Scientist: Let's start with the surface the binder covers. The target is the dinitrogenase iron-molybdenum cofactor biosynthesis protein, and the covered patch mixes strands, helix ends and loops, with greasy, polar and acidic spots side by side. The binder is a nanobody. Numbering simply runs along each chain.
Target: MKLAIAKDGEIVSAHFGHCEKYAIFEVEGGNLARQADLLSPGHEPGRLPAFLAEHGVNAVIAGGMGPRAVDLFHANGVEVFIGIAGEIDAVAAEYAAGHLTSGESTCTQGEEGHDNCDGGCH
Starting nanobody: QVQLVESGGGLVQAGGSLRLSCAASGRTVRGLPMAWFRQAPGKEREFVAAVRWSGFTYYADSVKGRFTISRDNAKNTVFLQMNSLKPEDTAVYYCAAAKRNGPLDWEEDYYYWGQGTQVTVSS

This is the structural model for those sequences.
């Protein structure tokens, strides 16, 4: 199966939709193989879940993501981990060990009631 | 709100095979792990296998290579194919569903539980 991690350099991006690249891993039987990074298609937050699914992504990891984006990922058969921080390779290893734990999104709804997390946190 | 119903248990001879099914109802199973646990008489309930929404699978060492967990996300159903069964596999098998993404083999992360189905492996 294929795992995508929203990256900012070699750390997990706080914003799933505002990262330049996704780190890609093949995961099989608890083993990891890092692949070439996948370039983000840019600022198309409503299209990102389908985009990642079309590239064979089965799970996505980021610091922040809104509930609409989570729903879209699930509708496209993609599992979501939010509230994740740290180095890309370390986070991928926790996923492959079956021990990765979601926390609260690192982005929040705006004070005006806008959902700044859907499609990407700013 | 989540209901889990196991089926497929029964009596089988050592070396045989059995396939368990667990039908889940309710909205809280979408996107979250499901697992099988088992409890033999006089023992604590133990982890058997789990599967994430992504299809990622995780197994207890005692069943690796013999058991295969899978799920059908569209039908909210999880399966356990048990091959090369041993008398030590005799137990009540429980289907469980998590409320969050967390460690797959931690019983504490599984909130919803089925009633269990008996598997008996005779010598």
């Amino acid at each position: 199966m294929k795992l995508a991690i929203a990256k900012d350099g070699e750390i997990v991006s706080a914003h799933f939709g505002h990262c330049e690249k996704y780190a890609i891993f093949e995961v099989e039987g608890g083993n990891l193989a890092r692949q070439a990074d996948l370039l983000s298609p840019g600022h198309e937050p409503g299209r990102l879940p389908a985009f990642l699914a079309e590239h064979g992504v089965n799970a996505v990891i980021a610091g922040g993501m809104g509930p609409r984006a989570v729903d879209l990922f699930h509708a496209n058969g993609v599992e979501v981990f939010i509230g994740i921080a740290g180095e890309i390779d370390a986070v991928a290893a926790e996923y492959a060990a079956g021990h990765l734990t979601s926390g609260e999104s690192t982005c929040t709804q705006g004070e005006e009631g806008h959902d700044n997390c859907d499609g990407g946190c700013h | 709100q989540v209901q889990l119903v196991e089926s497929g248990g029964g009596l089988v001879q050592a070396g045989g095979s059995l396939r368990l099914s667990c039908a889940a109802s309710g909205r809280t199973v979408r996107g979250l792990p499901m697992a099988w646990f088992r409890q033999a008489p006089g023992k604590e309930r133990e982890f058997v296998a789990a599967v994430r929404w992504s299809g990622f699978t995780y197994y207890a060492d005692s069943v690796k290579g013999r058991f295969t967990i899978s799920r059908d996300n569209a039908k909210n159903t999880v399966f356990l194919q048990m091959n090369s069964l041993k008398p030590e596999d005799t137990a009540v098998y429980y289907c469980a569903a998590a409320k969050r993404n967390g460690p797959l083999d931690w019983e504490e992360d599984y909130y919803y539980w089925g009633q269990g189905t008996q598997v008996t492996v005779s010598s």

Colleague: Everything I can tell you is computed, structures and outcomes alike; no binding has been measured. In the starting model, the second and third binding loops (CDR2 and CDR3) do most of the work. Binder Arg52 pairs with target Glu79, binder Phe56 lies against target Val27, Tyr95 and Ala96, and binder Leu104 shares a backbone-to-backbone hydrogen bond with target Gly98.

Scientist: First candidate: serine 54 to arginine, in CDR2. Ser54 touches target Asn58 and Glu79 and hydrogen-bonds to Glu79 and Tyr95. Does the substitution favour predicted binding or disfavour it?

Colleague: Disfavours it, by a large margin, so the starting design remains the best design so far. The model finds no reliable placement for this candidate, so no new contacts can be read. Arginine could in principle pair with Glu79, but it is probably too big for a spot that suits serine.

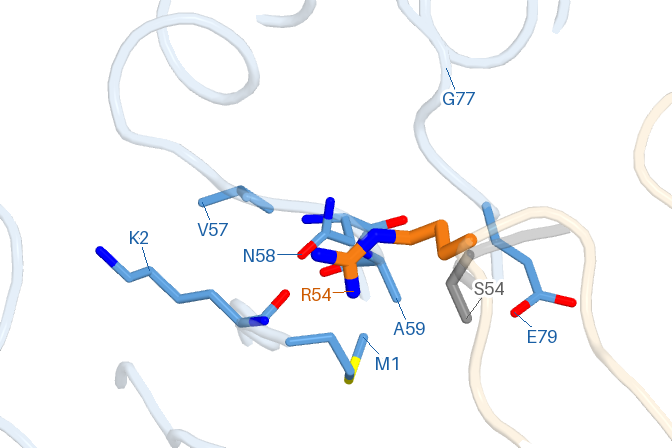
Serine 54 to arginine, laid onto the earlier design's pose, with the old side chain gray, the new one orange and target residues, including Asn58 and Glu79, blue. Dashes in these pictures mark polar contacts in a single prediction; the text counts only contacts that most of the models share.

Scientist: Next, three together: serine 54 to asparagine, arginine 100 to glutamate and leucine 104 to proline. Arg100, in CDR3, only grazes target Thr101 and Ser102; Leu104 contacts Gly98 as you described. Do they raise, lower or preserve predicted binding?

Colleague: They lower it, again by a lot, and nothing is carried forward. The binding pose is unreliable here too. Proline may disturb the backbone pairing at Gly98, but the three can't be separated.

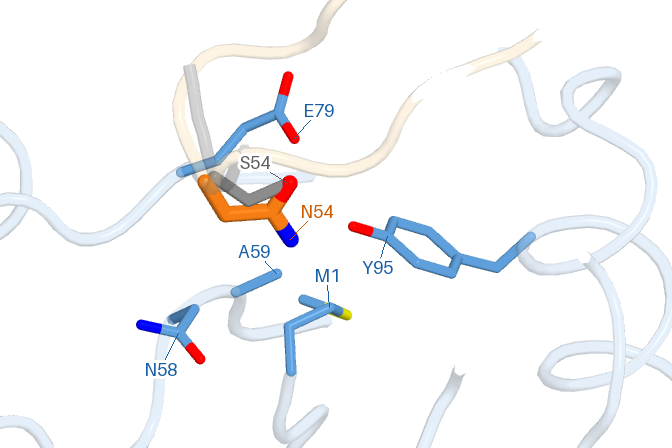
Serine 54 to asparagine, laid onto the earlier design's pose, near target residues Asn58, Glu79 and Tyr95.

Scientist: Now asparagine 101 to histidine with glycine 102 to methionine, both in CDR3. Asn101 lies against target Glu79 and Phe81, bonds to the backbone of Val80 and pairs backbone to backbone with Ser102. Gly102 makes only slight contact with Gly98, Leu100 and Thr101. Would this hurt how the binder is predicted to stick?

Colleague: Yes, it's predicted to hurt badly, and the start stays in place. No trustworthy arrangement emerges. Both new side chains are bulkier, which may crowd this close-fitting stretch.

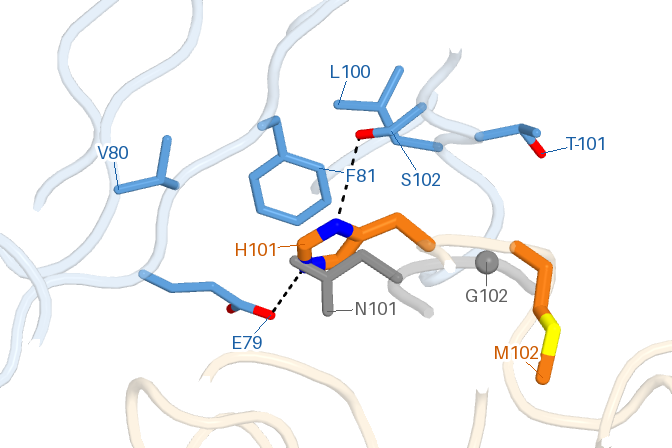
Asparagine 101 to histidine and glycine 102 to methionine, near target residues Glu79, Val80, Phe81 and Ser102.

Scientist: Aspartate 105 to histidine, also in CDR3, is a single substitution. Asp105 just brushes target His99. In what direction, if any, does predicted binding move?

Colleague: Downward, plainly though not drastically, so it isn't kept. His105 still only brushes His99, while neighbouring Leu104 loses its packing against Gly98. That loss may contribute.

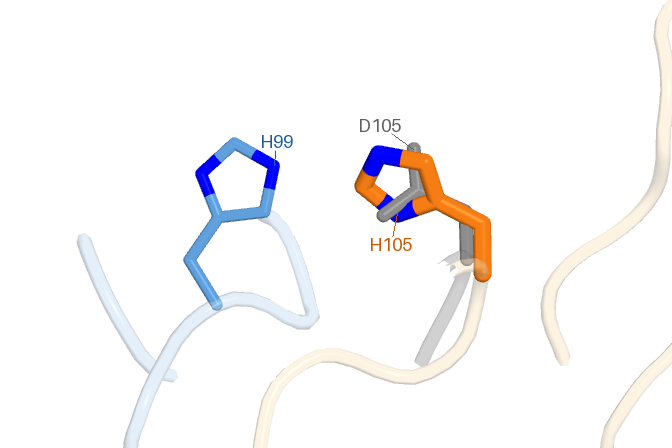
Aspartate 105 to histidine, near target residue His99.

Scientist: The same histidine returns with two partners: tryptophan 53 to tyrosine, aspartate 105 to histidine and aspartate 109 to glutamate. Trp53, in CDR2, packs against target His74 and Glu79; Asp109, in CDR3, has no steady contact. I only have budget for variants that improve predicted binding. Does this qualify?

Colleague: It qualifies; predicted binding goes up, and all three carry forward. Tyr53 keeps His74 and Glu79, adds Gly77 and Val78, and hydrogen-bonds to the backbone of His74. Tyrosine's hydroxyl, a polar group on an aromatic ring, plausibly helps. The set shares the credit, though histidine 105 alone did not help the start.

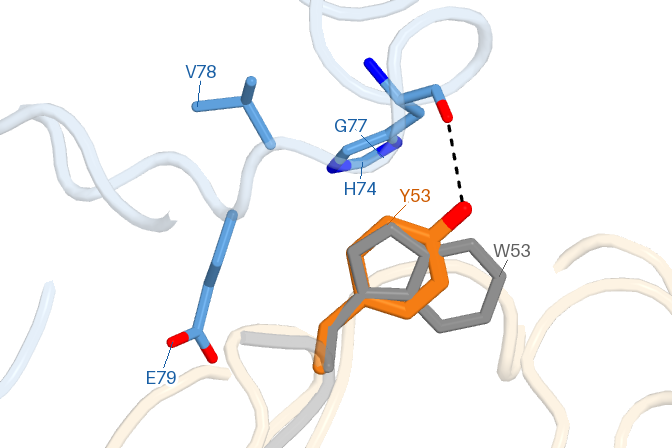
Tryptophan 53 to tyrosine, near target residues His74, Gly77, Val78 and Glu79.

Scientist: On that new best, phenylalanine 56 to tyrosine plus tyrosine 58 to phenylalanine, both in CDR2. Phe56 packs on target Val27, Tyr95, Ala96 and Gly98; Tyr58 lightly touches Ala97. Does the pair outperform the best design so far in predicted binding?

Colleague: No, it underperforms by a wide margin and is dropped. Yet Tyr56 gains hydrogen bonds to the backbones of Gly30 and Ala96, and touches Met1. Arg52 loses its bond to the backbone of Gly98, but the contacts don't clearly explain so large a drop.

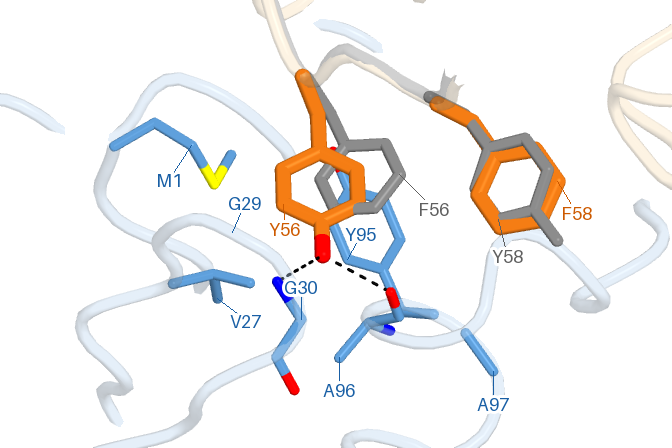
Phenylalanine 56 to tyrosine and tyrosine 58 to phenylalanine, near target residues Val27, Gly30, Ala96 and Ala97.

Scientist: And phenylalanine 56 to tyrosine alone, from the same contacts? Does it favour predicted binding or disfavour it?

Colleague: Disfavours it, strongly, so Phe56 stays. Tyr56 bonds to the backbone of Ala96 and still packs on Val27, Ala96 and Gly98, but no longer on Tyr95. Losing that ring contact might matter; it hardly accounts for the whole fall.

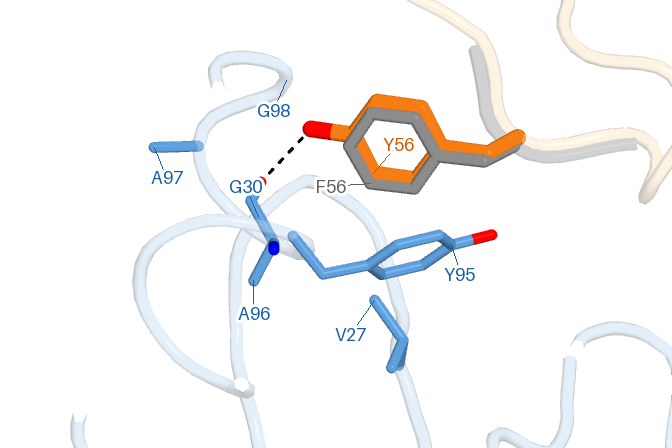
Phenylalanine 56 to tyrosine, near target residues Val27, Tyr95, Ala96 and Gly98.

Scientist: Consider arginine 30 to leucine, arginine 52 to lysine and asparagine 101 to lysine. Arg30, in CDR1, packs on target His74. Arg52 packs on Glu79, Phe81 and Tyr95 and bonds to the backbone of Gly98. Asn101 holds Val80, Phe81 and Ser102. Is predicted binding raised, lowered or preserved?

Colleague: Lowered, and heavily; the best design so far is unchanged. The model can't place the candidate dependably. Three contacting side chains change at once, so the blame can't be assigned.

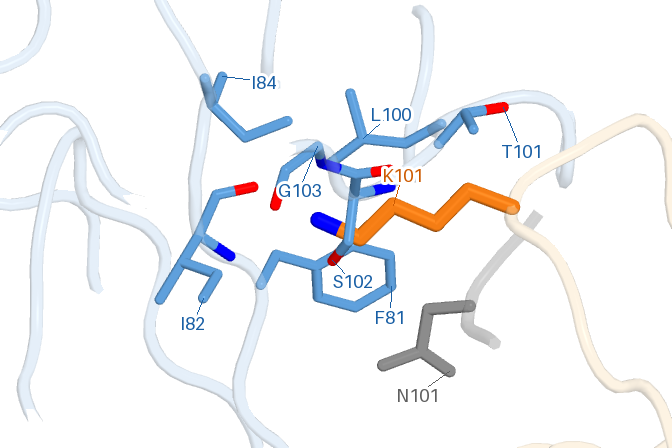
Asparagine 101 to lysine, laid onto the earlier design's pose, near target residues Phe81, Leu100, Thr101 and Ser102.

Scientist: Tyrosine 58 to phenylalanine returns, now with leucine 104 to valine. Tyr58 lightly touches Ala97, and Leu104 packs on Gly98 while pairing with its backbone. Would this hurt the predicted binding?

Colleague: No, it should help, actually, and both substitutions are kept. Phe58 now packs on Ala97 and Gly98, and Val104 keeps both of Leu104's contacts. Arg30 gains a bond to the backbone of Asp71, while Arg52 loses its bond to Gly98. A less polar ring at 58 may suit Ala97, though the two changes came together.

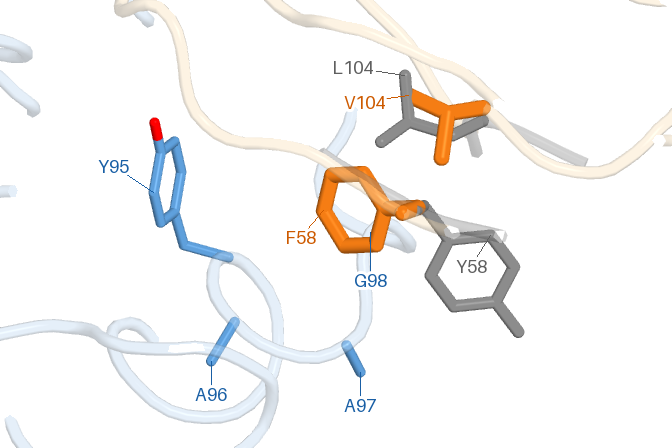
Tyrosine 58 to phenylalanine and leucine 104 to valine, near target residues Ala97 and Gly98.

Scientist: Asparagine 101 to lysine, this time alone. Asn101 now also hydrogen-bonds to Glu79, besides its contacts with Phe81, Val80 and Ser102. Which way does predicted binding go?

Colleague: Sharply downward, so asparagine stays. Lys101 keeps the backbone links to Val80 and Ser102 and still packs on Glu79, but the hydrogen bond to Glu79 goes, as does Arg30's bond to Asp71. The longer side chain probably fits less well, despite a charge opposite to Glu79's.

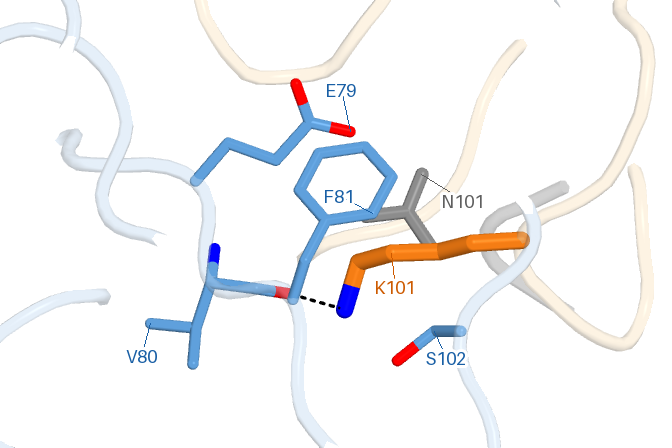
Asparagine 101 to lysine, near target residues Glu79, Val80, Phe81 and Ser102.

Scientist: Then glycine 31 to threonine, arginine 52 to tyrosine and phenylalanine 56 to methionine. Gly31, in CDR1, skims His74 and Glu79. Arg52 has a salt bridge with Glu79 and a bond to the backbone of Leu100. Phe56 spans Met1, Val27, Glu28, Gly29, Tyr95 and Ala96. Does this qualify as a predicted improvement?

Colleague: It doesn't; predicted binding goes down steeply, and none of it is kept. Thr31 packs on His74, but Tyr52 loses the salt bridge and Met56 touches only Val27, Tyr95 and Ala96. Losing the positive charge facing Glu79 is a likely cost, though not one isolated here.

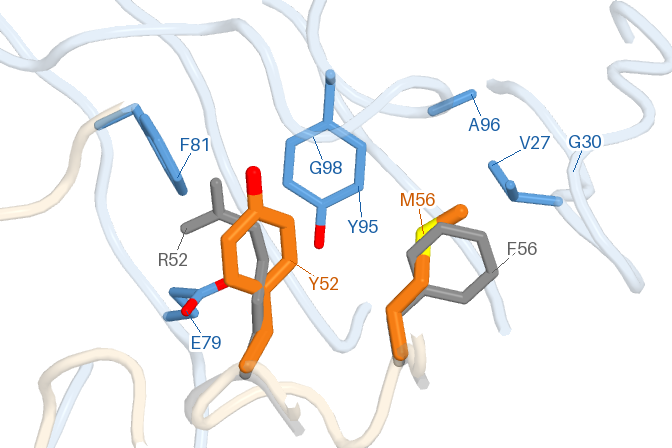
Arginine 52 to tyrosine and phenylalanine 56 to methionine, near target residues Val27, Glu79, Tyr95 and Ala96.

Scientist: Arginine 100 to alanine with asparagine 101 to lysine. Arg100 only grazes Thr101, and Asn101 has the contacts we just covered. Does this candidate outperform the best design so far in the predictions?

Colleague: No, it falls far short and is set aside. Its pose is too uncertain to interpret. Lysine 101 was already harmful alone, so the alanine's share is unknown.

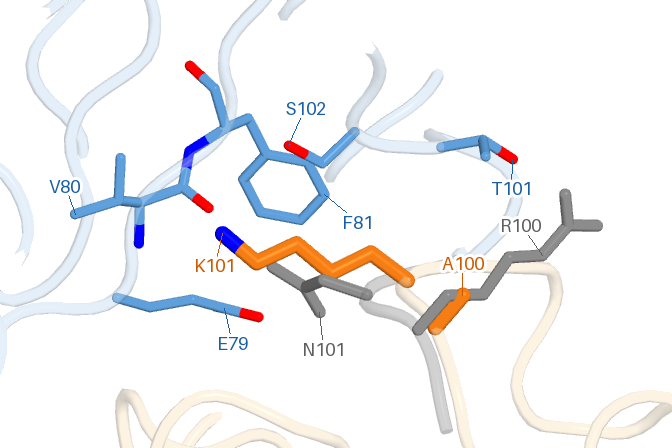
Asparagine 101 to lysine and arginine 100 to alanine, laid onto the earlier design's pose, near target residues Glu79, Val80 and Thr101.

Scientist: Phenylalanine 56 to tyrosine once more, now beside Phe58 and Val104. Phe56 still covers Met1, Val27, Glu28, Gly29, Tyr95 and Ala96. Is it predicted to favour binding or disfavour it?

Colleague: Favours it this time, and Tyr56 is carried forward. It keeps nearly all that packing and adds hydrogen bonds to the backbones of Gly30 and Ala96. The ring stays and its hydroxyl probably finds polar partners. The earlier failed pair of Tyr56 and Phe58 differs from this design only in having leucine at 104, so the surroundings decide whether tyrosine pays.

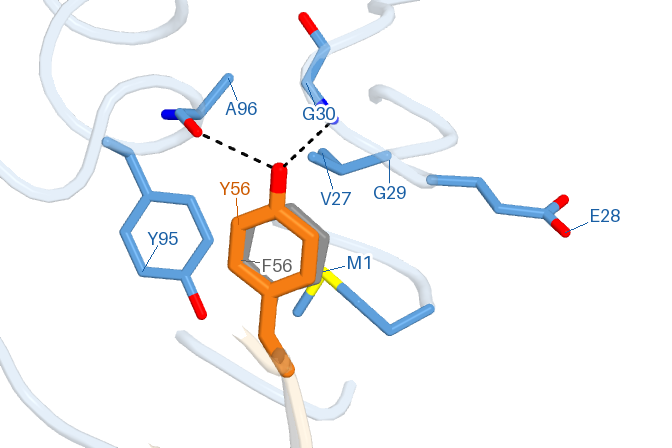
Phenylalanine 56 to tyrosine, near target residues Met1, Val27, Gly30, Tyr95 and Ala96.

Scientist: Consider valine 104 to glycine, where Val104 packs on Gly98 and pairs with its backbone. Is predicted binding raised, lowered or preserved?

Colleague: Lowered, severely, so valine stays. No dependable pose remains. Glycine has no side chain to pack on Gly98, which is a plausible reason.

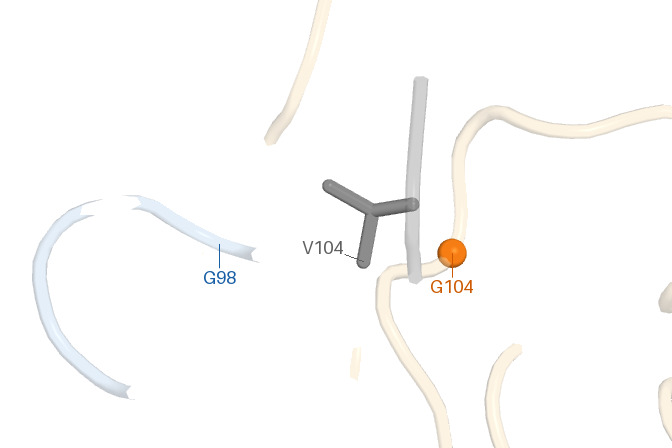
Valine 104 to glycine, near target residue Gly98.

Scientist: Glycine 31 to serine, asparagine 101 to aspartate and histidine 105 to tryptophan. Gly31 skims His74 and Glu79, Asn101 bonds to Glu79, and His105 now bonds to the backbone of Ala97. Would these hurt predicted binding?

Colleague: Yes, a large loss is predicted, and the best design so far stands. The contacts can't be read with any confidence. Aspartate 101 would put a negative charge near negative Glu79, a likely problem, but one of three changes.

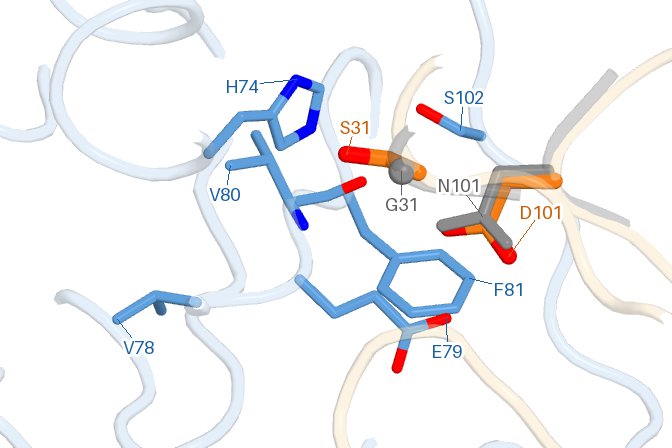
Asparagine 101 to aspartate and glycine 31 to serine, laid onto the earlier design's pose, near target residues His74, Glu79 and Val80.

Scientist: Tyrosine 53 to threonine with phenylalanine 58 to glycine. Tyr53 packs on His74, Gly77, Val78 and Glu79 and bonds to the backbone of His74; Phe58 packs on Ala97 and Gly98. Where does predicted binding move?

Colleague: Far downward, and both aromatics stay. The candidate has no settled pose. Removing two rings probably strips away packing, though their shares can't be split.

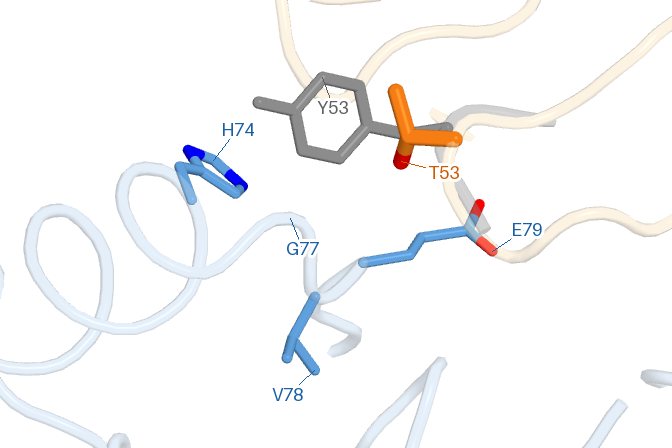
Tyrosine 53 to threonine, laid onto the earlier design's pose, near target residues His74, Gly77, Val78 and Glu79.

Scientist: Glycine 31 to alanine alone, where glycine skims His74 and Glu79. Is this one for a budget reserved for predicted gains?

Colleague: It isn't; predicted binding drops a great deal, and glycine is retained. Ala31 still skims His74, and Asn101 loses its packing on Glu79. Those small shifts don't explain the size of the fall.

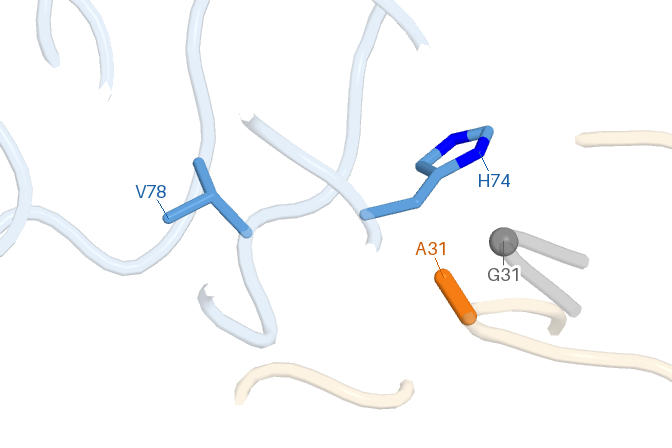
Glycine 31 to alanine, near target residues His74 and Val78.

Scientist: Tyrosine 56 to leucine with histidine 105 to aspartate. Tyr56 has its broad packing and its bonds to the backbones of Gly30 and Ala96; His105 bonds to the backbone of Ala97. Does this outperform the best design so far in predicted binding?

Colleague: No, it underperforms, plainly rather than drastically, and isn't adopted. Leu56 keeps Met1, Val27 and Tyr95 but loses both hydrogen bonds, as a nonpolar side chain must. Asp105 bonds to His99 instead, and Asn101 loses its bond to Glu79. The two substitutions remain entangled.

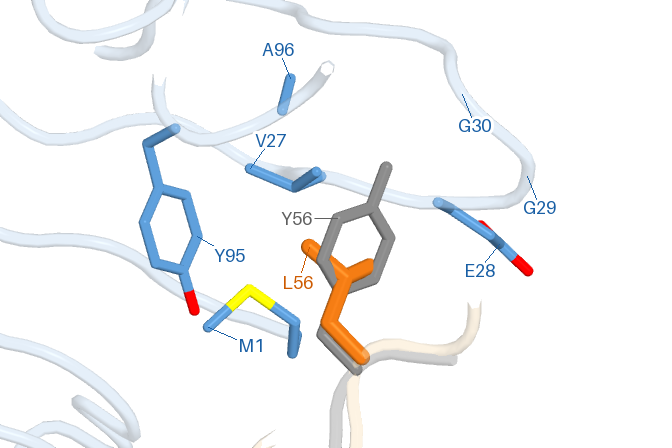
Tyrosine 56 to leucine, near target residues Val27, Gly30, Tyr95 and Ala96.

Scientist: So which design finishes best?

Colleague: The one that took tyrosine at 56 beside Phe58 and Val104. It also carries Tyr53, His105 and Glu109, and is predicted to bind far better than the start.
Final nanobody: QVQLVESGGGLVQAGGSLRLSCAASGRTVRGLPMAWFRQAPGKEREFVAAVRYSGYTFYADSVKGRFTISRDNAKNTVFLQMNSLKPEDTAVYYCAAAKRNGPVHWEEEYYYWGQGTQVTVSS

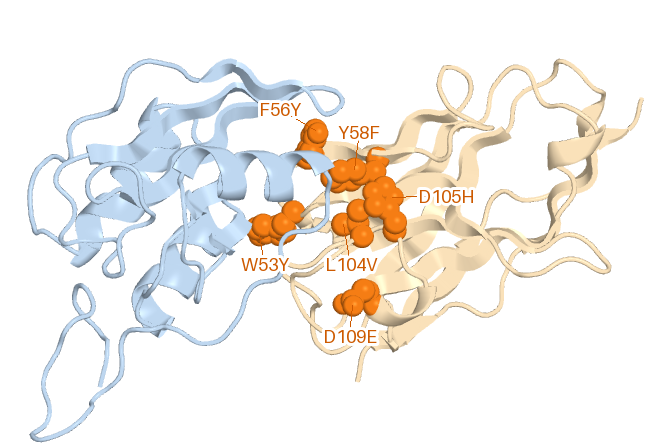
The whole final complex, with the target pale blue, the binder pale orange and the side chains that differ from the start shown as orange spheres.

Scientist: What does this target want from a binder?

Colleague: The predictions favor aromatic side chains in CDR2: tyrosine at 53 and 56, reaching backbone groups as well as packing, and phenylalanine at 58 against Ala97 and Gly98. Tyrosine 56 paid off only with Phe58 and Val104 in place. Arginine 52 suits Glu79; lysine and tyrosine there appeared only in failing groups.

They also favor keeping serine at 54, asparagine at 101, valine at 104 and glycine at 31. Arginine at 54, lysine at 101, glycine at 104 and alanine at 31 each did great predicted harm alone. So a positive charge near Glu79 isn't enough; it has to fit. Avoid a negative charge at 101 too, more tentatively, since aspartate was tested only in company. Position 105 is unsettled: histidine hurt the start alone, yet belongs to the best design.